Interviewer: The target is a bleomycin resistance protein from Pseudomonadota, with this sequence: MTDHATPNLPSRDFETTSRFYAKIGFEEGWRDEGWMILKRGGLTIEFFPHPDLDPLTSNFSCCLRLDDLDAFYAACLVTGLPETCWGQPRLHPPKVEDSGLRIGALIDPDGTLVRLIQN

The starting minibinder is: QLLSKAERIELREILHNINTMFRFSDISKEDEKEVMSRYERLSKAKSPEEFERRKRELFDFPDSLNQ

This is the structural model for those sequences.
């Protein structure tokens, strides 16, 4: 394993967060009361407890850079996540942005913005 | 009456989430203007009770667009 960085994101309830991300293929790599690590292939995301978080005002975010964005997005869709404009959880279909990158979004149950970026 | 420190922080956090919706959603420019009008009214609240009421009014509008 080489040096790398991981996002550290809030969770109001680790069980809820773990079950949500498990539906799209993440597995628990570590969990105690103060820390949770979820992994999916080469992706690692980490969580800290934030029981008082208001998901409608949360500013937390990260990027997942994906070799197959469409497969990841499809995995999200088959769980029944809505493609709505507001609220959580929700999905936003990938679009080509001004940068030239294809970018979609997943808003998780805690309001975290997970940007989905095609490598 | 000026907004409290907590209300000013929450206002900035709300705007960030509004901007996320604008960037990723296919809502009309007319609907964007309505959201921003309600945000402006929230920013001018003169009491904690008015702030909470106007916050609810703001969030109700994008919720109605999910239909």
């Amino acid at each position: 394993m080489t040096d790398h960085a991981t996002p550290n994101l809030p969770s109001r309830d680790f069980e809820t967060t773990s079950r949500f991300y498990a539906k799209i293929g993440f597995e628990e790599g570590w969990r105690d009361e103060g820390w949770m690590i979820l992994k999916r292939g080469g992706l690692t995301i980490e969580f800290f407890p934030h029981p008082d978080l208001d998901p409608l005002t949360s500013n937390f975010s990260c990027c997942l850079r994906l070799d197959d964005l469409d497969a990841f997005y499809a995995a999200c869709l088959v769980t029944g996540l809505p493609e709505t404009c507001w609220g959580q959880p929700r999905l936003h279909p990938p679009k080509v942005e001004d940068s030239g990158l294809r970018i979609g979004a997943l808003i998780d149950p805690d309001g975290t913005l997970v940007r989905l970026i095609q490598n | 009456q000026l907004l409290s420190k907590a209300e000013r922080i929450e206002l900035r956090e709300i705007l960030h989430n509004i901007n996320t919706m604008f960037r990723f959603s296919d809502i009309s420019k007319e609907d964007e203007k309505e959201v921003m009008s309600r945000y402006e009214r929230l920013s001018k609240a003169k009491s904690p009770e008015e702030f909470e009421r106007r916050k609810r009014e703001l969030f109700d509008f994008p919720d109605s667009l999910n239909q």

Designer: All structures and outcomes here come from computational prediction, not measurement.

Interviewer: What happens with E10K, E13K and N66K in the binder?

Designer: E10 and E13, in helix 1, rest against the target's T57, with E10 near the like-charged D54. N66, in helix 3, touches target T84 and hydrogen-bonds to the backbone of C85 and W86. The design is expected to be a much weaker binder than the start. K13 reaches T57 and N59, but K10 and K66 find no lasting partner, and binder P62 leaves W86. Losing those hydrogen bonds may matter, though the substitutions cannot be judged separately.

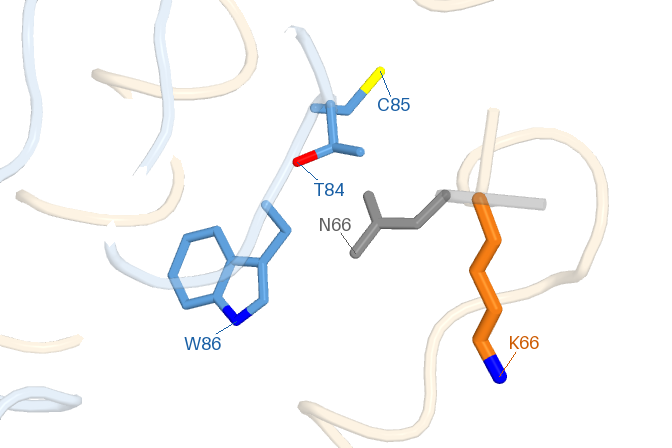
N66K beside target T84, C85 and W86, with the old side chain gray, the new one orange and target residues blue. Dashes in these pictures mark polar contacts in a single prediction; some don't hold up in repeat predictions, and the text doesn't count them.

Interviewer: And I18Y, in helix 1?

Designer: I18 only grazes target W86. With tyrosine, we expect a weaker binder than the start. Y18 does settle against W86, and binder S25 gains a hydrogen bond to the target's C85 backbone, so the contacts don't explain the drop.

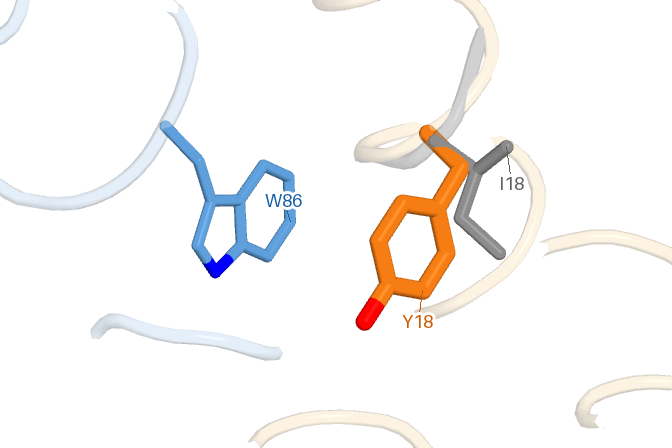
I18Y with target W86.

Interviewer: What about I27M?

Designer: I27, in the loop after helix 1, brushes target C85. Predicted binding is about the same. M27 has no consistent partner, and although hydrogen bonds to target N59 and K95 appear elsewhere, they bring no evident benefit.

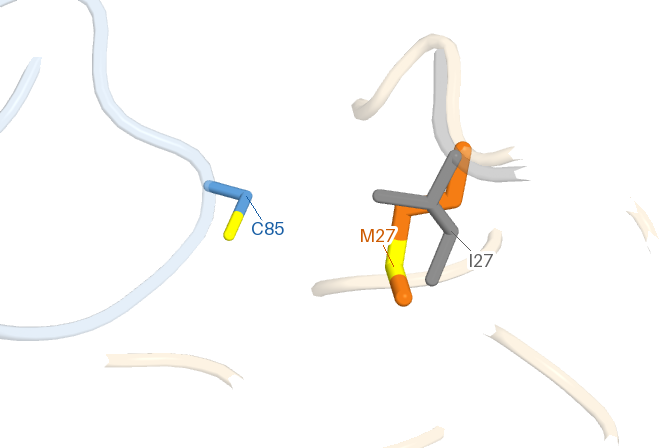
I27M with target C85.

Interviewer: Suppose F24K, D26E and I27V come together?

Designer: F24, at the end of helix 1, lies on the target's strand residues H92, I103, A105 and L113. D26 forms a salt bridge with target K95, and I27 skims C85. A far weaker binder is expected, and the model cannot place it reliably. Putting a charge on that largely hydrophobic patch is a plausible cause, but it isn't isolated.

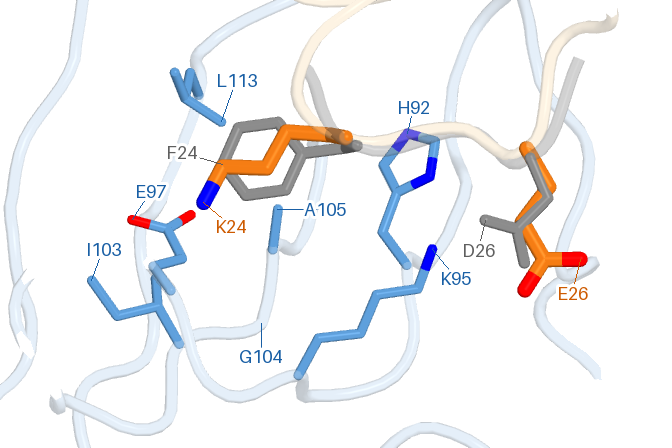
F24K and D26E laid onto the earlier design's pose, near target H92, K95, I103, A105 and L113.

Interviewer: What does P62A do?

Designer: P62, in helix 3, sits against target W86. This design is expected to be a stronger binder and becomes the best design so far. A62 keeps the contact, so the gain may come from the helix itself: alanine supplies the backbone hydrogen bond that proline cannot.

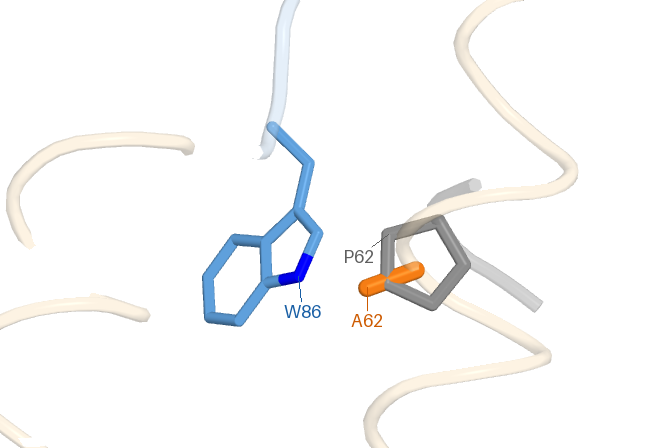
P62A with target W86.

Interviewer: With A62 in place, how do H16F, N17Q and S25G fare?

Designer: H16 touches target N59. N17 meets W86 and hydrogen-bonds to the backbone of L56 and S58, while the loop residue S25 touches C85. The prediction is a stronger binder, so all three carry forward. F16 spans N59 and L113. The longer Q17 lies against L56, T57 and W86 and bonds to the backbone of S58 and G111, while G25 makes only glancing contact. Added hydrophobic cover and longer reach could both help, but the credit belongs to the set.

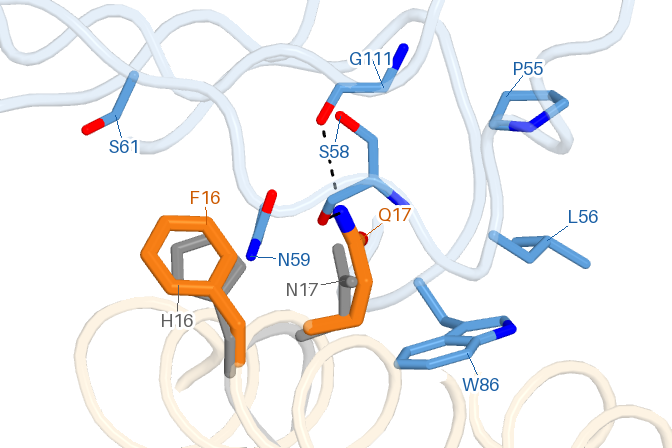
N17Q and H16F among target L56, S58, N59, W86 and G111.

Interviewer: And E13L on that design?

Designer: E13 leans on target T57. Leucine leaves expected binding essentially unchanged. It touches T57 and N59 while binder Q17 loses T57, so a hydrophobic side chain seems to offer little at this polar loop.

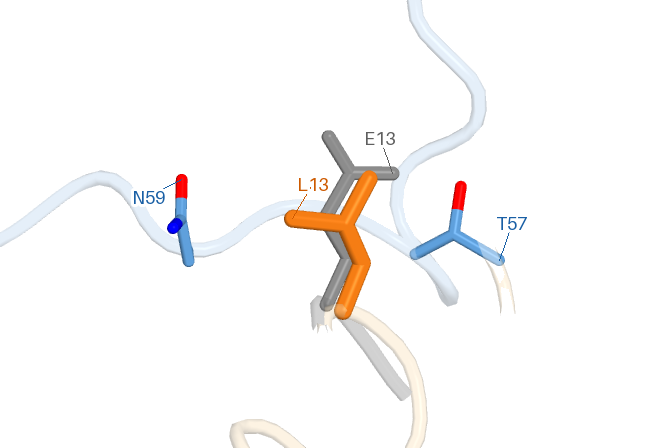
E13L with target T57 and N59.

Interviewer: What about D63E, in helix 3?

Designer: D63 is at the fringe of target W86. The design is expected to be neither stronger nor weaker. E63 keeps the charge and the same faint contact.

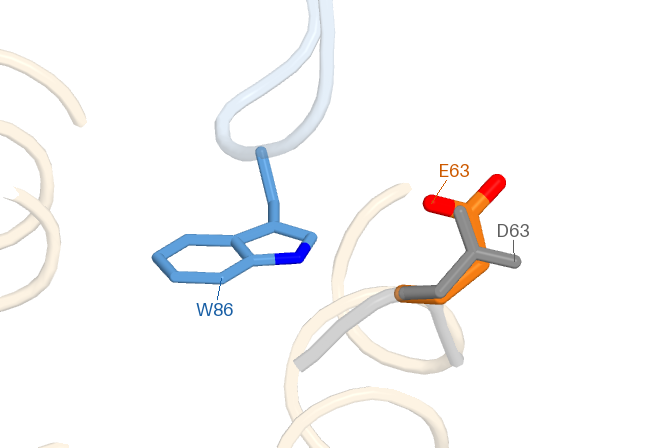
D63E with target W86.

Interviewer: How about F16I, F24M and F59M together?

Designer: F16 covers target N59 and L113. F24 occupies its strand patch, with a backbone hydrogen bond to H92, and F59, in helix 3, touches target L56 and W86. We expect a much weaker binder than the best design so far. I16 and M24 both lose L113, though M24 adds G104, and Q17 loses its bond to G111. M59 keeps its partners, which suggests the trouble lies in helix 1.

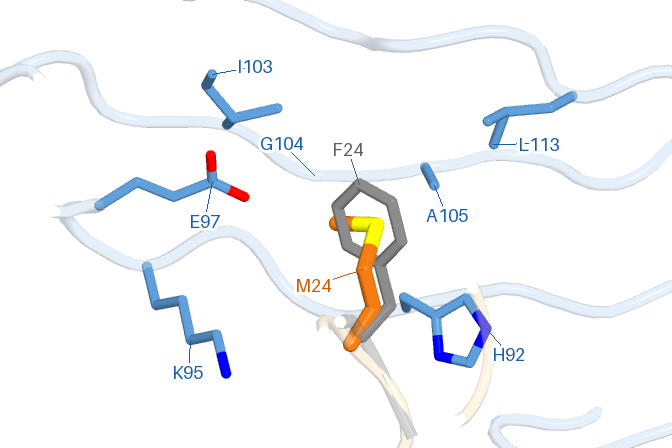
F24M near target H92, I103, G104, A105 and L113.

Interviewer: And K55H?

Designer: K55, in helix 3, just reaches target D54. Histidine is expected to make a weaker binder. H55 has no stable contact, and binder E10 comes off T57. A mostly neutral histidine may give up a useful attraction to the aspartate.

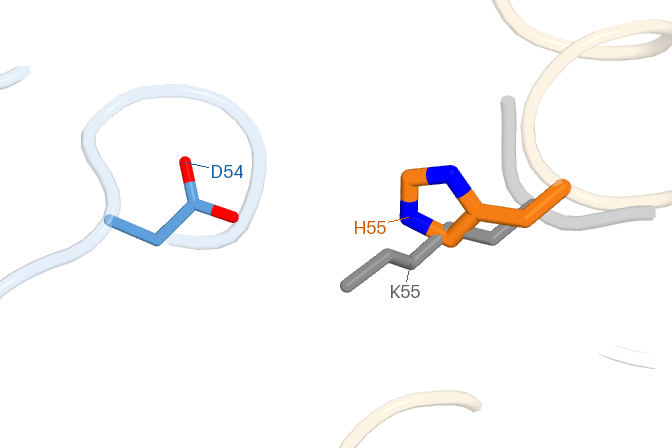
K55H with target D54.

Interviewer: What does F16N do on its own?

Designer: It replaces the ring lying across target N59 and L113, and the expected result is a weaker binder. N16 hardly reaches N59, and Q17 again loses G111. A small polar side chain probably leaves this surface uncovered and its neighbor less supported.

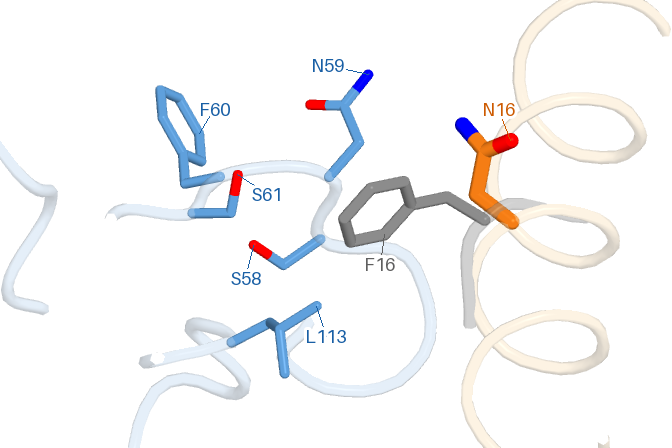
F16N near target S58, N59, S61 and L113.

Interviewer: What if F16I and F24M come with A62S?

Designer: The phenylalanines share target L113, and A62 touches W86. This combination is expected to be a far weaker binder. S62 holds W86, but I16 only skims N59, M24 misses L113, and Q17 loses T57 and G111. The recurring pair is the likely cause, though its members can't be separated.

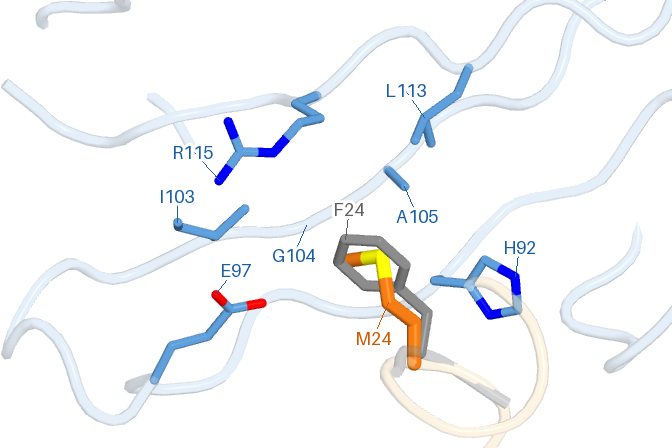
F24M near target H92, I103, G104, A105, L113 and R115.

Interviewer: How does E10Y fare?

Designer: E10 touches target T57, with the negative D54 nearby. Expected binding stays about level with the best design so far. Y10 keeps T57, and hydrogen bonds form elsewhere to target N59 and P55, but binder I14 and Q17 lose T57. The changes may cancel.

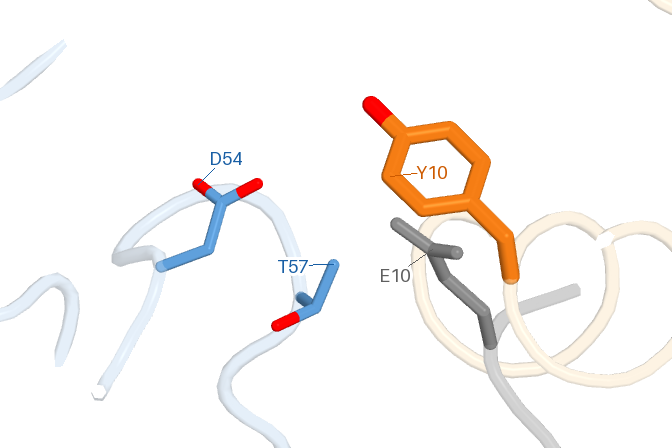
E10Y with target D54 and T57.

Interviewer: And E10Q?

Designer: That removes the same glutamate's charge near D54 while keeping its size. Again, no real change in binding is predicted. Q10 only brushes T57, and Q17 slips off it. The like charges apparently cost little.

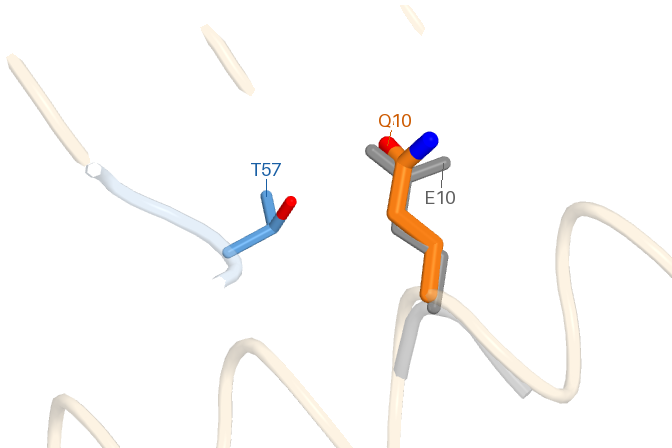
E10Q with target T57.

Interviewer: What about I27V alone?

Designer: In the best design so far, I27 rests on target C85. Valine is expected to give a comparable binder. It preserves the contact, so the extra carbon seems dispensable.

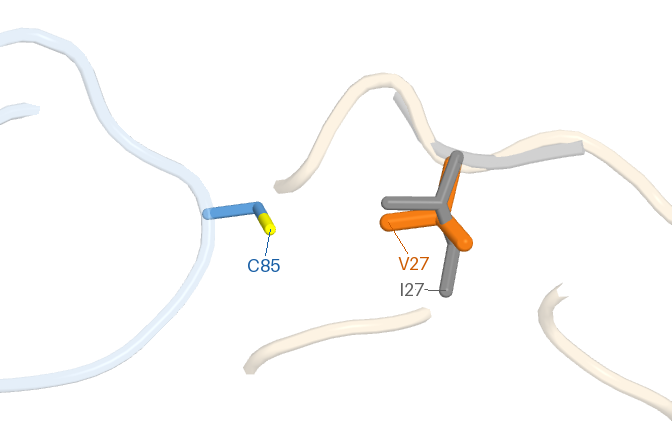
I27V with target C85.

Interviewer: What happens with E13G?

Designer: That takes away the side chain resting on target T57. The design is expected to be a stronger binder, and it is now the best design so far. G13 lightly touches the target loop from L56 to N59, while Q17 loses T57. Since leucine made no difference, the benefit may be room for the helix to approach the loop, rather than loss of charge.

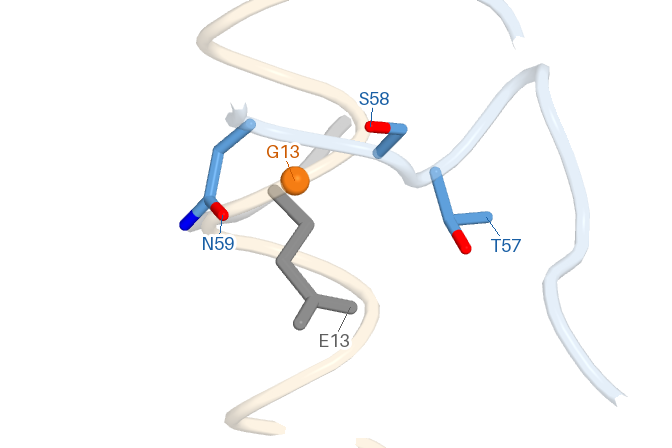
E13G with target T57, S58 and N59.

Interviewer: From there, what do F24L, A62Y and N66T do?

Designer: F24 covers its patch, now including target R115. A62 touches W86, and N66 meets T84 and bonds to the backbone of C85 and W86. A much weaker binder is expected. L24 retains only H92. Y62 and T66 both touch W86, but position 66 loses its hydrogen bonds, binder I18 and F59 leave W86, and M21 leaves C85. Bulky tyrosine may crowd its neighbors, although any of these substitutions could contribute.

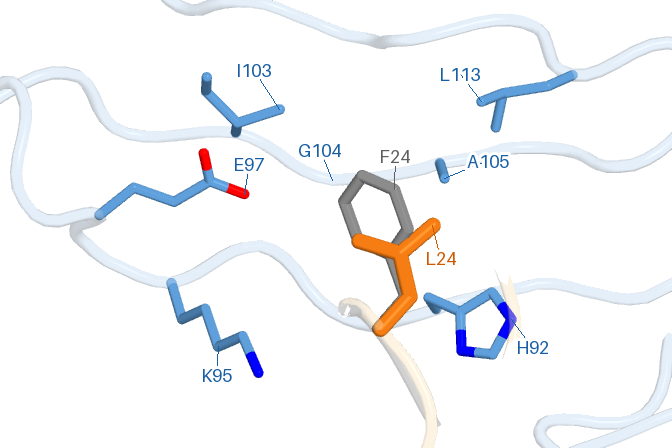
F24L near target H92, I103, A105 and L113.

Interviewer: And F16W?

Designer: F16 still bridges target N59 and L113. Tryptophan is expected to bind about as well. It keeps N59 and trades L113 for S61, suggesting that broad aromatic cover matters more than the exact partner.

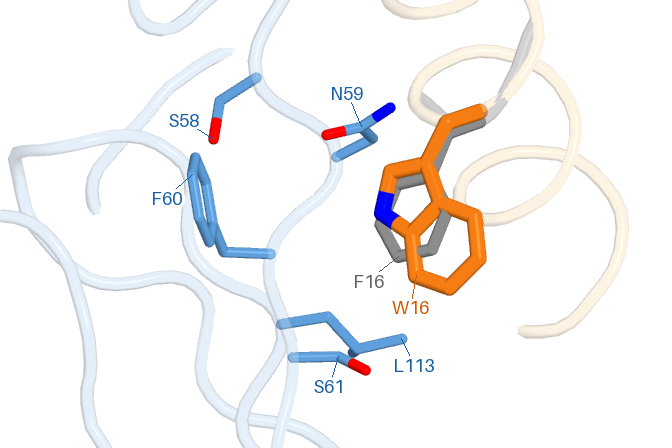
F16W near target N59, S61 and L113.

Interviewer: What about F59M by itself?

Designer: Binder F59 lies against target L56 and W86. Predicted binding barely moves. M59 keeps both partners, so a flexible hydrophobic side chain appears sufficient.

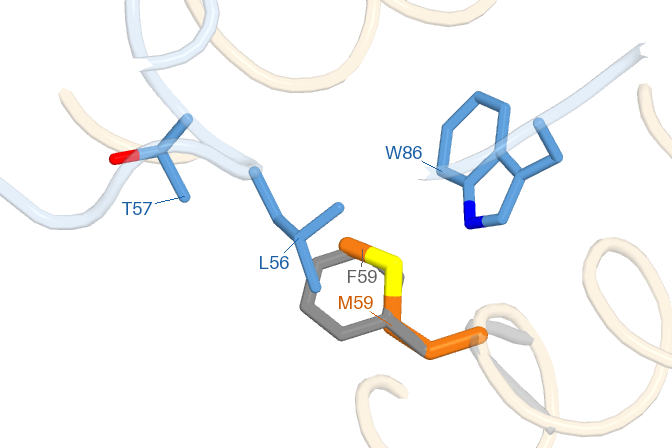
F59M with target L56, T57 and W86.

Interviewer: Which design is best overall?

Designer: The one carrying E13G, H16F, N17Q, S25G and P62A. It has a confidently modelled interface and is expected to be a much stronger binder than the start.

Its sequence is: QLLSKAERIELRGILFQINTMFRFGDISKEDEKEVMSRYERLSKAKSPEEFERRKRELFDFADSLNQ

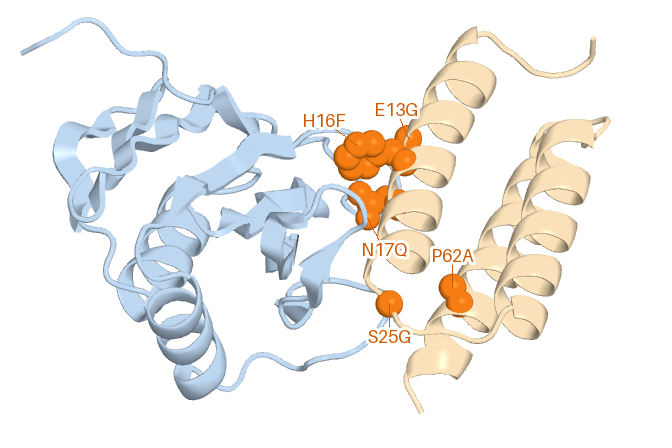
The final complex, with the target pale blue, the binder pale orange and side chains that differ from the start as orange spheres.

Interviewer: What does this target want from a binder?

Designer: The predictions favor hydrophobic cover for two areas. On the target's strands, binder F24 lies across H92, I103, A105 and L113, with T20 and a large aromatic at 16 alongside. Around target W86 sit binder I18, M21, a hydrophobic residue at 59 and alanine at 62. Binder Q17 and N66 add hydrogen bonds to the target backbone, glycine at 13 leaves room for the loop around T57, and lysine at 55 suits the nearby D54. Positions 10, 27 and 63 tolerate some change.

The predictions argue against tyrosine at 18, asparagine at 16, histidine at 55 and proline at 62. Replacing F24 or N66 also looks risky, though that evidence comes only from combined substitutions.